# Replacements in a nanobody against an IPT/TIG domain-containing protein

The target is an IPT/TIG domain-containing protein from a marine sediment metagenome.

Target sequence: MGVKIGELTIALNGSNSSAISGRTLRTLSSIMIVAPAALDGTVTVQVPDGIGSSPTWVNLTRPSGSAAGHVDVTIGSSKAIILDSVPAHGLRVSSAASEDPAKVFPIFGEEKAHQ

Starting nanobody (numbered sequentially, not by an antibody scheme): QVQLQESGGGLVQAGGSLTLSCAVSGLISSIKAYGWFRQAPGKEREFVAAIRSRSGITYYTDSVKGRFTISRDNAKNTVFLQMNSLKPEDTAVYYCAALEFVKKDNSFGPEDFDYWGQGTQVTVSS

This is the structural model for those sequences.
Amino acid sequence: MGVKIGELTIALNGSNSSAISGRTLRTLSSIMIVAPAALDGTVTVQVPDGIGSSPTWVNLTRPSGSAAGHVDVTIGSSKAIILDSVPAHGLRVSSAASEDPAKVFPIFGEEKAHQ
Amino acid sequence: QVQLQESGGGLVQAGGSLTLSCAVSGLISSIKAYGWFRQAPGKEREFVAAIRSRSGITYYTDSVKGRFTISRDNAKNTVFLQMNSLKPEDTAVYYCAALEFVKKDNSFGPEDFDYWGQGTQVTVSS
């Protein structure tokens, strides 16, 4: 589970959360994202396509069971996901809908071991 | 499901005011926004105003901003459209509508709304 490292917030009338910086993410060996109740749209996990101040955000995917298949990583209302391969450059969540009220996703992380 | 019934339409002189009401019944917990649309003869149904069901954030088409106000009385399950400074071009059938899903861009087209009332005529004479 790890310690709480922050929150991702989808603002009222918005669909995209704030982002966790790559600087923070690179300190972590794993991250858990917890969704609030009553999400209005399907929520995907997104990563930047590059480094910079205004990157394009793309959906994180996972294998679907077949060798060629991939599906978006999603988080259901009142559920959590764990990422054991932490993205290095940024992370946010995105809703398919305009959210009302604002939705807050607590984030927990395990720090990498020091040698 | 959800039922919508408009009332309050009628004939009014230019510069006048009118309040439309929309009684809402049924499974209203699924509704994310309510809206008013209007349709003049020979024209397509156009967006007038919308209100988010939880937060009460309102949206207006440019031609009615400052003149029309959408509001909601949660205790009575009623949506209102207060129309002030009416013009002959506001003449139309006004429809109350409800939707279950608000798109990312917060835009409101008639194709987005799931439930519709029967309409009420508003006629503004010069």

All structures and binding outcomes described here were computed rather than measured.

## p.Phe101Ala and p.Asn106Asp

With p.Phe101Ala and p.Asn106Asp in CDR3, predicted binding suffered badly relative to the parent sequence (the best design so far), which was retained. The binder's Phe101 had rested against target Ala96 and Ala97, while Asn106 had hydrogen-bonded to target Ser98 and the Asn13 backbone. The candidate could not be placed reliably. Alanine offers less packing surface and aspartate lacks the amide's donor group, so either could have been responsible.

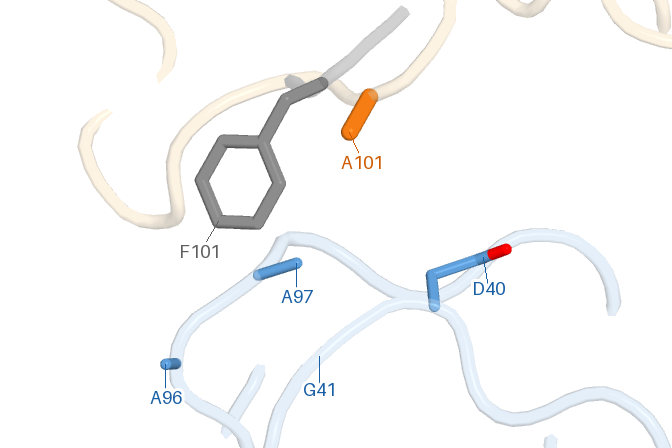
The p.Phe101Ala site near target Ala96 and Ala97, with the old side chain gray, the new one orange and target residues blue. Each close-up shows one of several predicted models, with close polar atoms joined by dashes; the text goes by what most predictions agree on, which may be fewer bonds.

## p.Arg52Gly and p.Ile57Lys

Following p.Arg52Gly and p.Ile57Lys in CDR2, the nanobody was predicted to bind far more weakly. Its Arg52 had formed a salt bridge with target Asp100 and hydrogen bonds with Asn13 and Ser98, while its Ile57 had lain against target Leu12 and Asn13. No dependable binding mode emerged, and the pair was discarded.

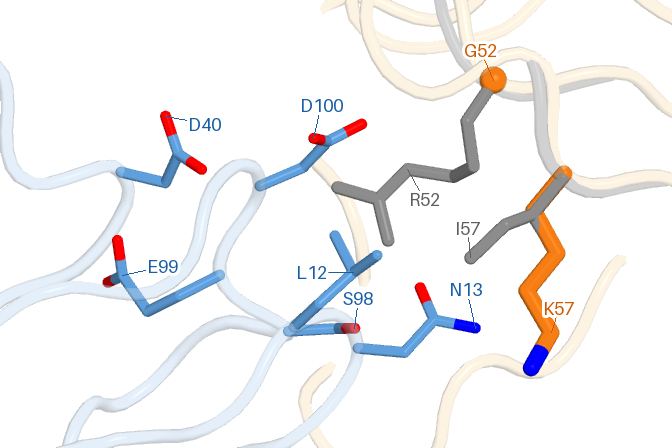
Replacements p.Arg52Gly and p.Ile57Lys, overlaid on the parent's pose, near target Leu12, Asn13, Ser98 and Asp100.

## p.Arg52Ser

Carrying p.Arg52Ser alone, the modelled complex appeared much less stable than that of the parent sequence. Its geometry was again uncertain. Serine can form hydrogen bonds, but presumably lacked the reach and charge to link target Asn13, Ser98 and Asp100. Arg52 stayed.

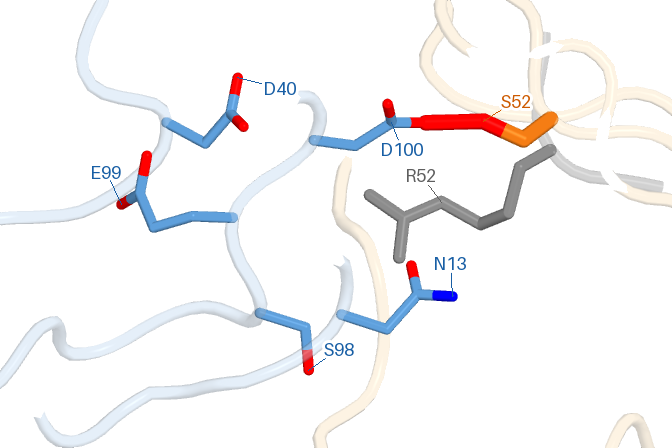
The p.Arg52Ser site near target Asn13, Ser98 and Asp100.

## p.Arg54Val and p.Tyr59Trp

With p.Arg54Val and p.Tyr59Trp applied, predicted binding was enhanced, and this candidate became the parent sequence. In CDR2, Arg54 had leaned on target Asp100 and Pro101. Val54 kept the proline contact and hydrogen-bonded to Asp100 through its backbone. Trp59 exchanged the tyrosine's hydrogen bond to target Asn13 for packing against it.

Elsewhere, the binder's Arg52 gained a salt bridge to target Asp40, and Lys32 of CDR1 added packing to its own salt bridge with that residue. Its Lys104 lost a hydrogen bond to target Ser94. A closer fit may have outweighed the lost bonds, but neither replacement could be credited separately.

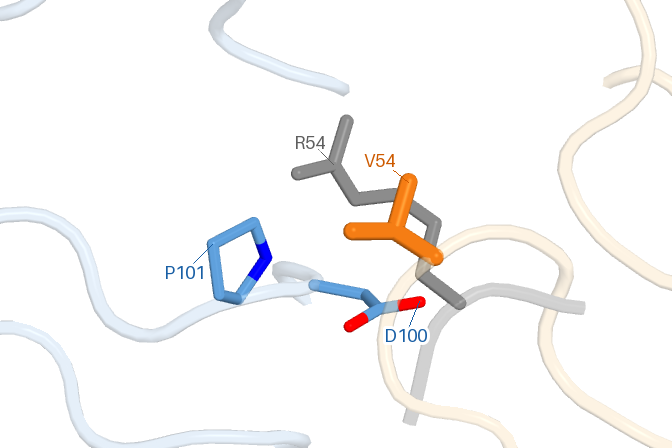
The p.Arg54Val site near target Asp100 and Pro101.

## p.Phe101Ile

For p.Phe101Ile, predicted binding was essentially unaffected, and the parent sequence stood. Isoleucine only grazed target Ala97, where phenylalanine had covered both Ala96 and Ala97, although the binder's Lys104 gained contact with Ala97. The aromatic ring seemed dispensable.

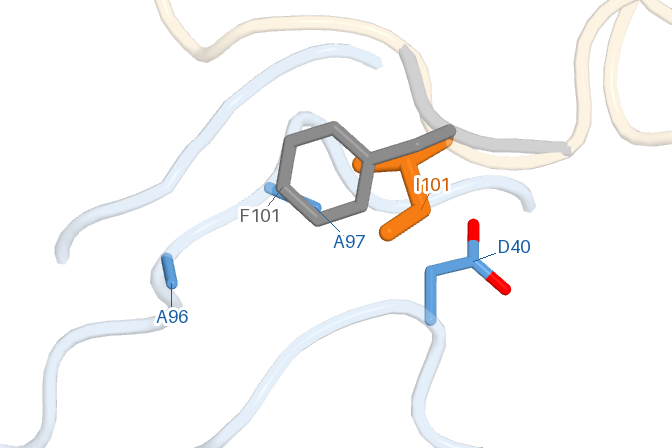
The p.Phe101Ile site near target Ala96 and Ala97.

## p.Glu100Lys and p.Lys104Arg

Following p.Glu100Lys and p.Lys104Arg in CDR3, the nanobody was predicted to bind more strongly, and both were carried forward. Lys104 had lain against target Ser15 and Ala96. Arg104 also reached Ala97 and hydrogen-bonded to target Asn16, Ser94 and the Ser95 backbone, as suits a guanidinium group with several donors. Binder position 100 had no persistent target contact before or after, but its charge reversal might have helped near an acidic surface. The two effects were not separated.

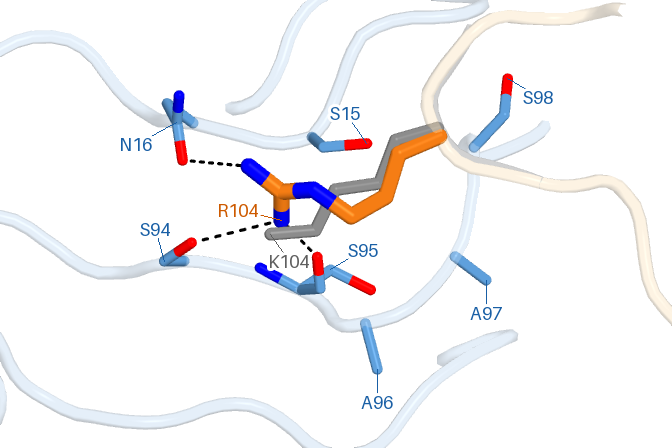
The p.Lys104Arg site near target Ser15, Asn16 and Ser94 to Ala97.

## p.Ser53Asp and p.Ser55Trp

Carrying p.Ser53Asp and p.Ser55Trp, the modelled complex appeared far less stable, and the candidate was dropped. In CDR2, Ser53 had only brushed target Asp100, whereas Ser55 had touched target Leu12 and hydrogen-bonded to Asp100 through both side chain and backbone. No trustworthy arrangement was found. Charge repulsion from aspartate, crowding by tryptophan or loss of the Ser55 hydroxyl could each have contributed.

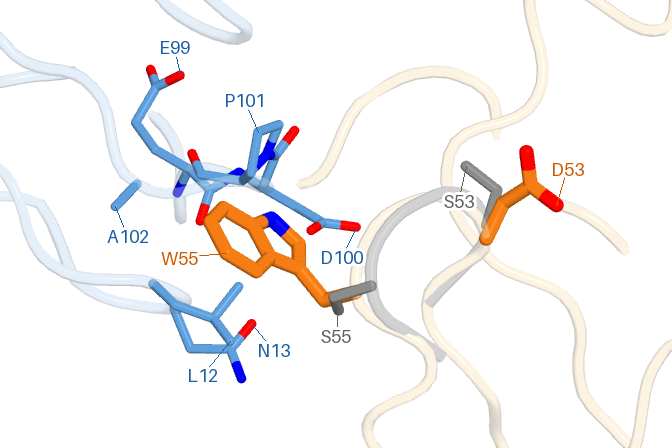
Replacements p.Ser55Trp and p.Ser53Asp, overlaid on the parent's pose, near target Leu12 and Asp100.

## p.Ile57Tyr

With p.Ile57Tyr applied, binding was expected to be enhanced, making this the new parent sequence. By this stage the binder's Ile57 touched only target Leu12, whereas tyrosine lay against both Leu12 and Asn13. Its broad ring probably covered this loop better than a branched aliphatic chain.

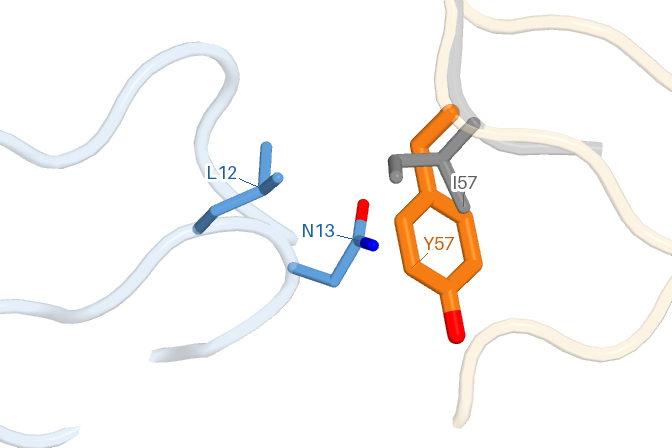
The p.Ile57Tyr site near target Leu12 and Asn13.

## p.Arg104Lys

On reversion by p.Arg104Lys, predicted binding was about the same, and Arg104 was kept. Lysine still rested on target Ser15 and Ala96 but lost the Ala97 contact and the hydrogen bonds to Asn16, Ser94 and Ser95. Those bonds evidently counted for less than their appearance suggested, so the earlier gain could not be assigned to arginine alone.

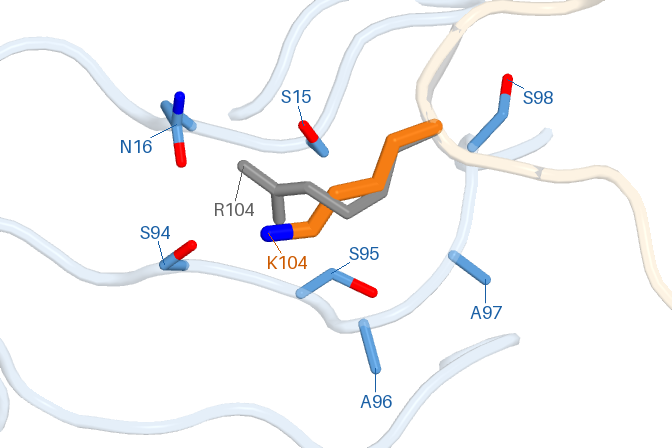
The p.Arg104Lys site near target Ser15, Asn16 and Ser94 to Ala97.

## p.Val54Tyr and p.Asn106Gly

Following p.Val54Tyr and p.Asn106Gly, the candidate was predicted to bind more weakly and was set aside. Tyr54 preserved the backbone hydrogen bond to target Asp100 and the Pro101 contact, but no longer packed against Asp100. Gly106 gave up the bonds to target Asn13 and Ser98, and the binder's Arg52 also lost a bond to Ser98. This thinned polar network was a plausible cause, though tyrosine may have shared the blame.

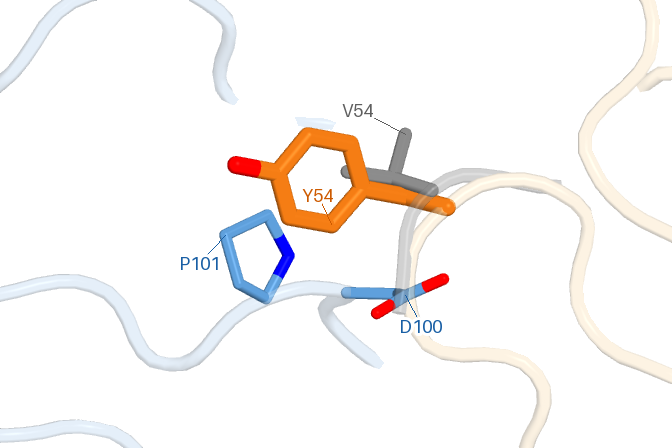
The p.Val54Tyr site near target Asp100 and Pro101.

## p.Arg52Gln and p.Phe101Met

Carrying p.Arg52Gln and p.Phe101Met, the modelled complex appeared much less stable, so the parent sequence remained. The binder's Phe101 had by now touched only target Ala97, while Arg52 had bridged target Asp40 and Asp100. The candidate had no reliable placement. Neutral glutamine cannot form those salt bridges and, given the serine result, was the likelier cause.

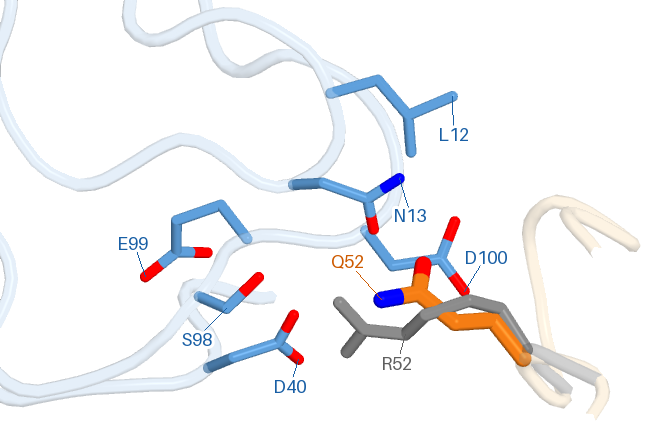
The p.Arg52Gln replacement, overlaid on the parent's pose, near target Asn13, Asp40, Ser98 and Asp100.

## p.Phe101Leu and p.Asn106Tyr

With p.Phe101Leu and p.Asn106Tyr applied, predicted binding was reduced, and neither was kept. Leu101 maintained contact with target Ala97, but Tyr106 merely lay against target Ser98, without asparagine's hydrogen bonds. The binder's Lys103 gained a backbone bond to Ser98, while its Arg52 lost a bond to that serine, Tyr57 left target Asn13 and Arg104 left Ala97. The bulky tyrosine may have disturbed its neighbours, although it was not tested alone.

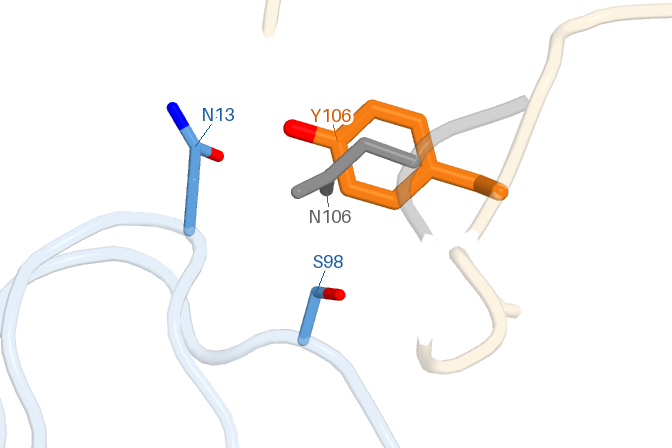
The p.Asn106Tyr site near target Asn13 and Ser98.

## p.Phe101His

For p.Phe101His, predicted binding was largely unaffected, and the parent sequence was unchanged. Histidine rested on target Ala97 as phenylalanine had, suggesting that this small contact tolerated a more polar ring.

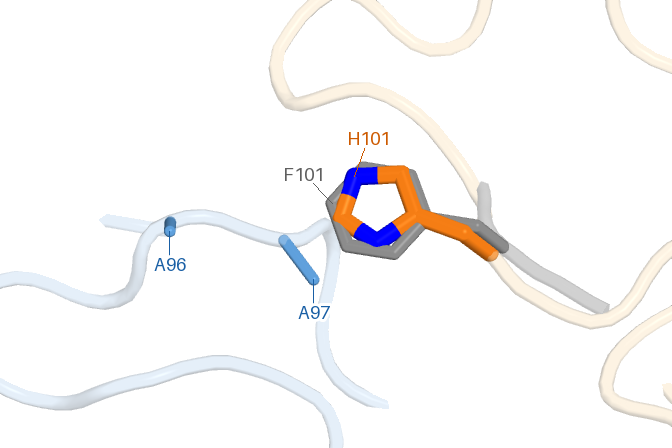
The p.Phe101His site near target Ala96 and Ala97.

## p.Arg104Leu

Following p.Arg104Leu, the nanobody was predicted to bind far more weakly, and arginine was retained. Leucine kept contact with target Ala96 and Ala97 but lost Ser15 and the hydrogen bonds to Asn16, Ser94 and Ser95. Because lysine had been tolerated without those bonds, the more likely requirement was positive charge or enough length to reach Ser15.

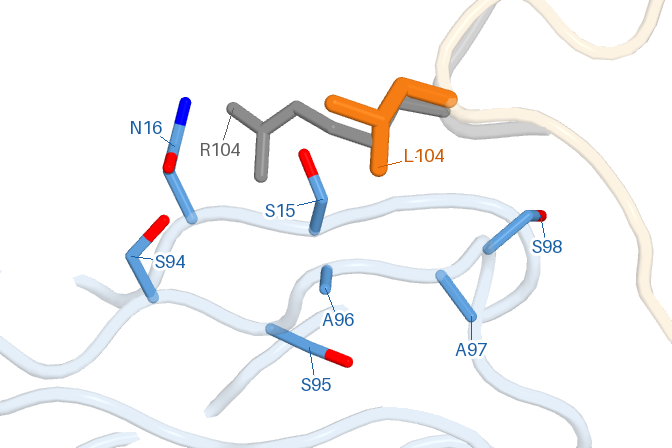
The p.Arg104Leu site near target Ser15, Asn16 and Ser94 to Ala97.

## p.Ser53Arg and p.Tyr57Ile

Carrying p.Ser53Arg and p.Tyr57Ile, the modelled complex appeared less stable, and the pair was rejected. Arg53 found no lasting partner, despite serine's slight contact with target Asp100. Ile57 held target Leu12 but lost Asn13, and the binder's Val54 lost its backbone bond to target Asp100 and its Pro101 contact. The result fitted the earlier preference for Tyr57, though Arg53 may also have shifted CDR2.

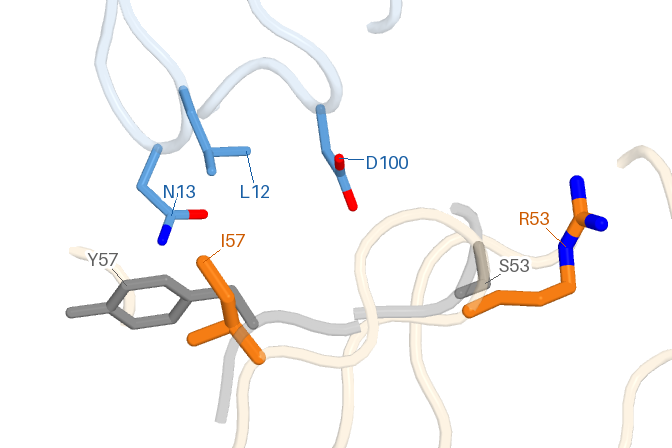
Replacements p.Tyr57Ile and p.Ser53Arg near target Leu12, Asn13 and Asp100.

## p.Ser53Lys and p.Tyr57Arg

With p.Ser53Lys and p.Tyr57Arg applied, binding was expected to be reduced, and the parent sequence stood. Lys53, like serine, scarcely met target Asp100. Arg57 lost the tyrosine's contact with target Leu12 and only skimmed Asn13. The added charges formed no salt bridges, and the lost packing probably went uncompensated.

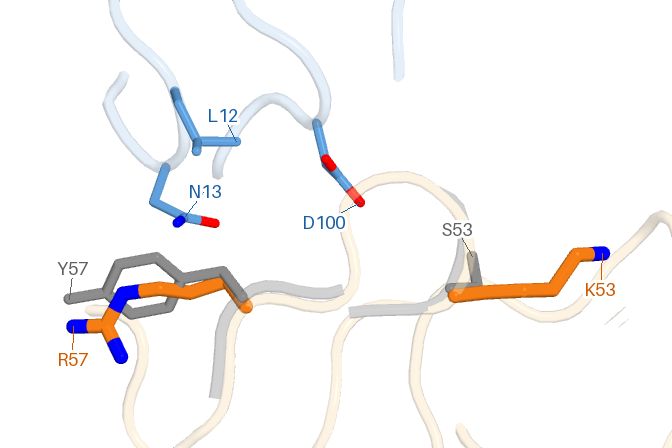
Replacements p.Tyr57Arg and p.Ser53Lys near target Leu12, Asn13 and Asp100.

## p.Arg52Pro

With p.Arg52Pro, predicted binding suffered severely, and the candidate was discarded. No convincing complex was obtained. Proline could reproduce neither arginine's salt bridges to target Asp40 and Asp100 nor its hydrogen bonds to Asn13 and Ser98, and may also have strained the backbone.

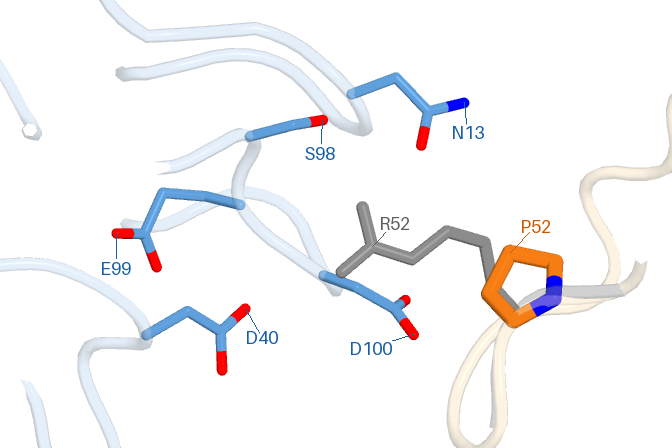
The p.Arg52Pro replacement, overlaid on the parent's pose, near target Asn13, Asp40, Ser98 and Asp100.

## The resulting design and the target's preferences

The best design combined p.Arg54Val, p.Ile57Tyr, p.Tyr59Trp, p.Glu100Lys and p.Lys104Arg. It was predicted to bind far better than the starting nanobody, with a confidently modelled interface.

Final sequence: QVQLQESGGGLVQAGGSLTLSCAVSGLISSIKAYGWFRQAPGKEREFVAAIRSVSGYTWYTDSVKGRFTISRDNAKNTVFLQMNSLKPEDTAVYYCAALKFVKRDNSFGPEDFDYWGQGTQVTVSS

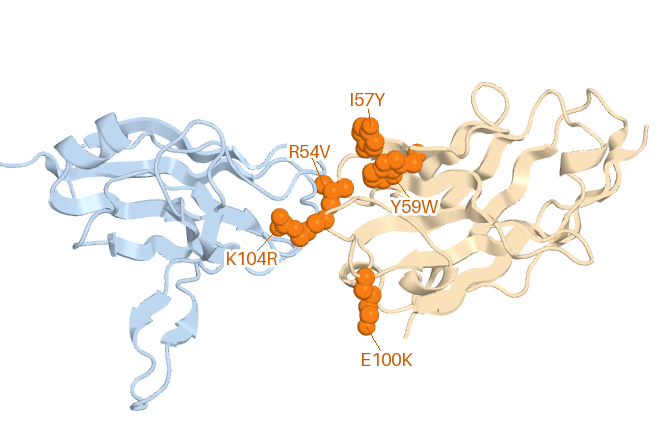
The whole final complex, with the target pale blue, the binder pale orange and side chains that differ from the start as orange spheres.

Against this site, made mostly of loops, the predictions favored arginine at binder position 52 to link target Asp40, Asp100, Asn13 and Ser98. They also favored a long, positive side chain at binder position 104, either arginine or lysine, beside target Ser15 and Ala96, and tyrosine at position 57 over target Leu12 and Asn13. The binder's Val54 and Trp59 were favored as a pair, as were Lys100 and Arg104.

Binder Ser55 and Asn106 appeared worth preserving as small hydrogen-bonding side chains, although each was replaced only in combination. The salt bridge from binder Lys32 to target Asp40 and the backbone bond from binder Val102 to target Ser98 persisted but went untested. Binder position 101 accepted isoleucine or histidine without predicted gain.

The predictions disfavored every replacement tried for Arg52, leucine at position 104, and the combinations that put a charge at position 53 or removed Tyr57.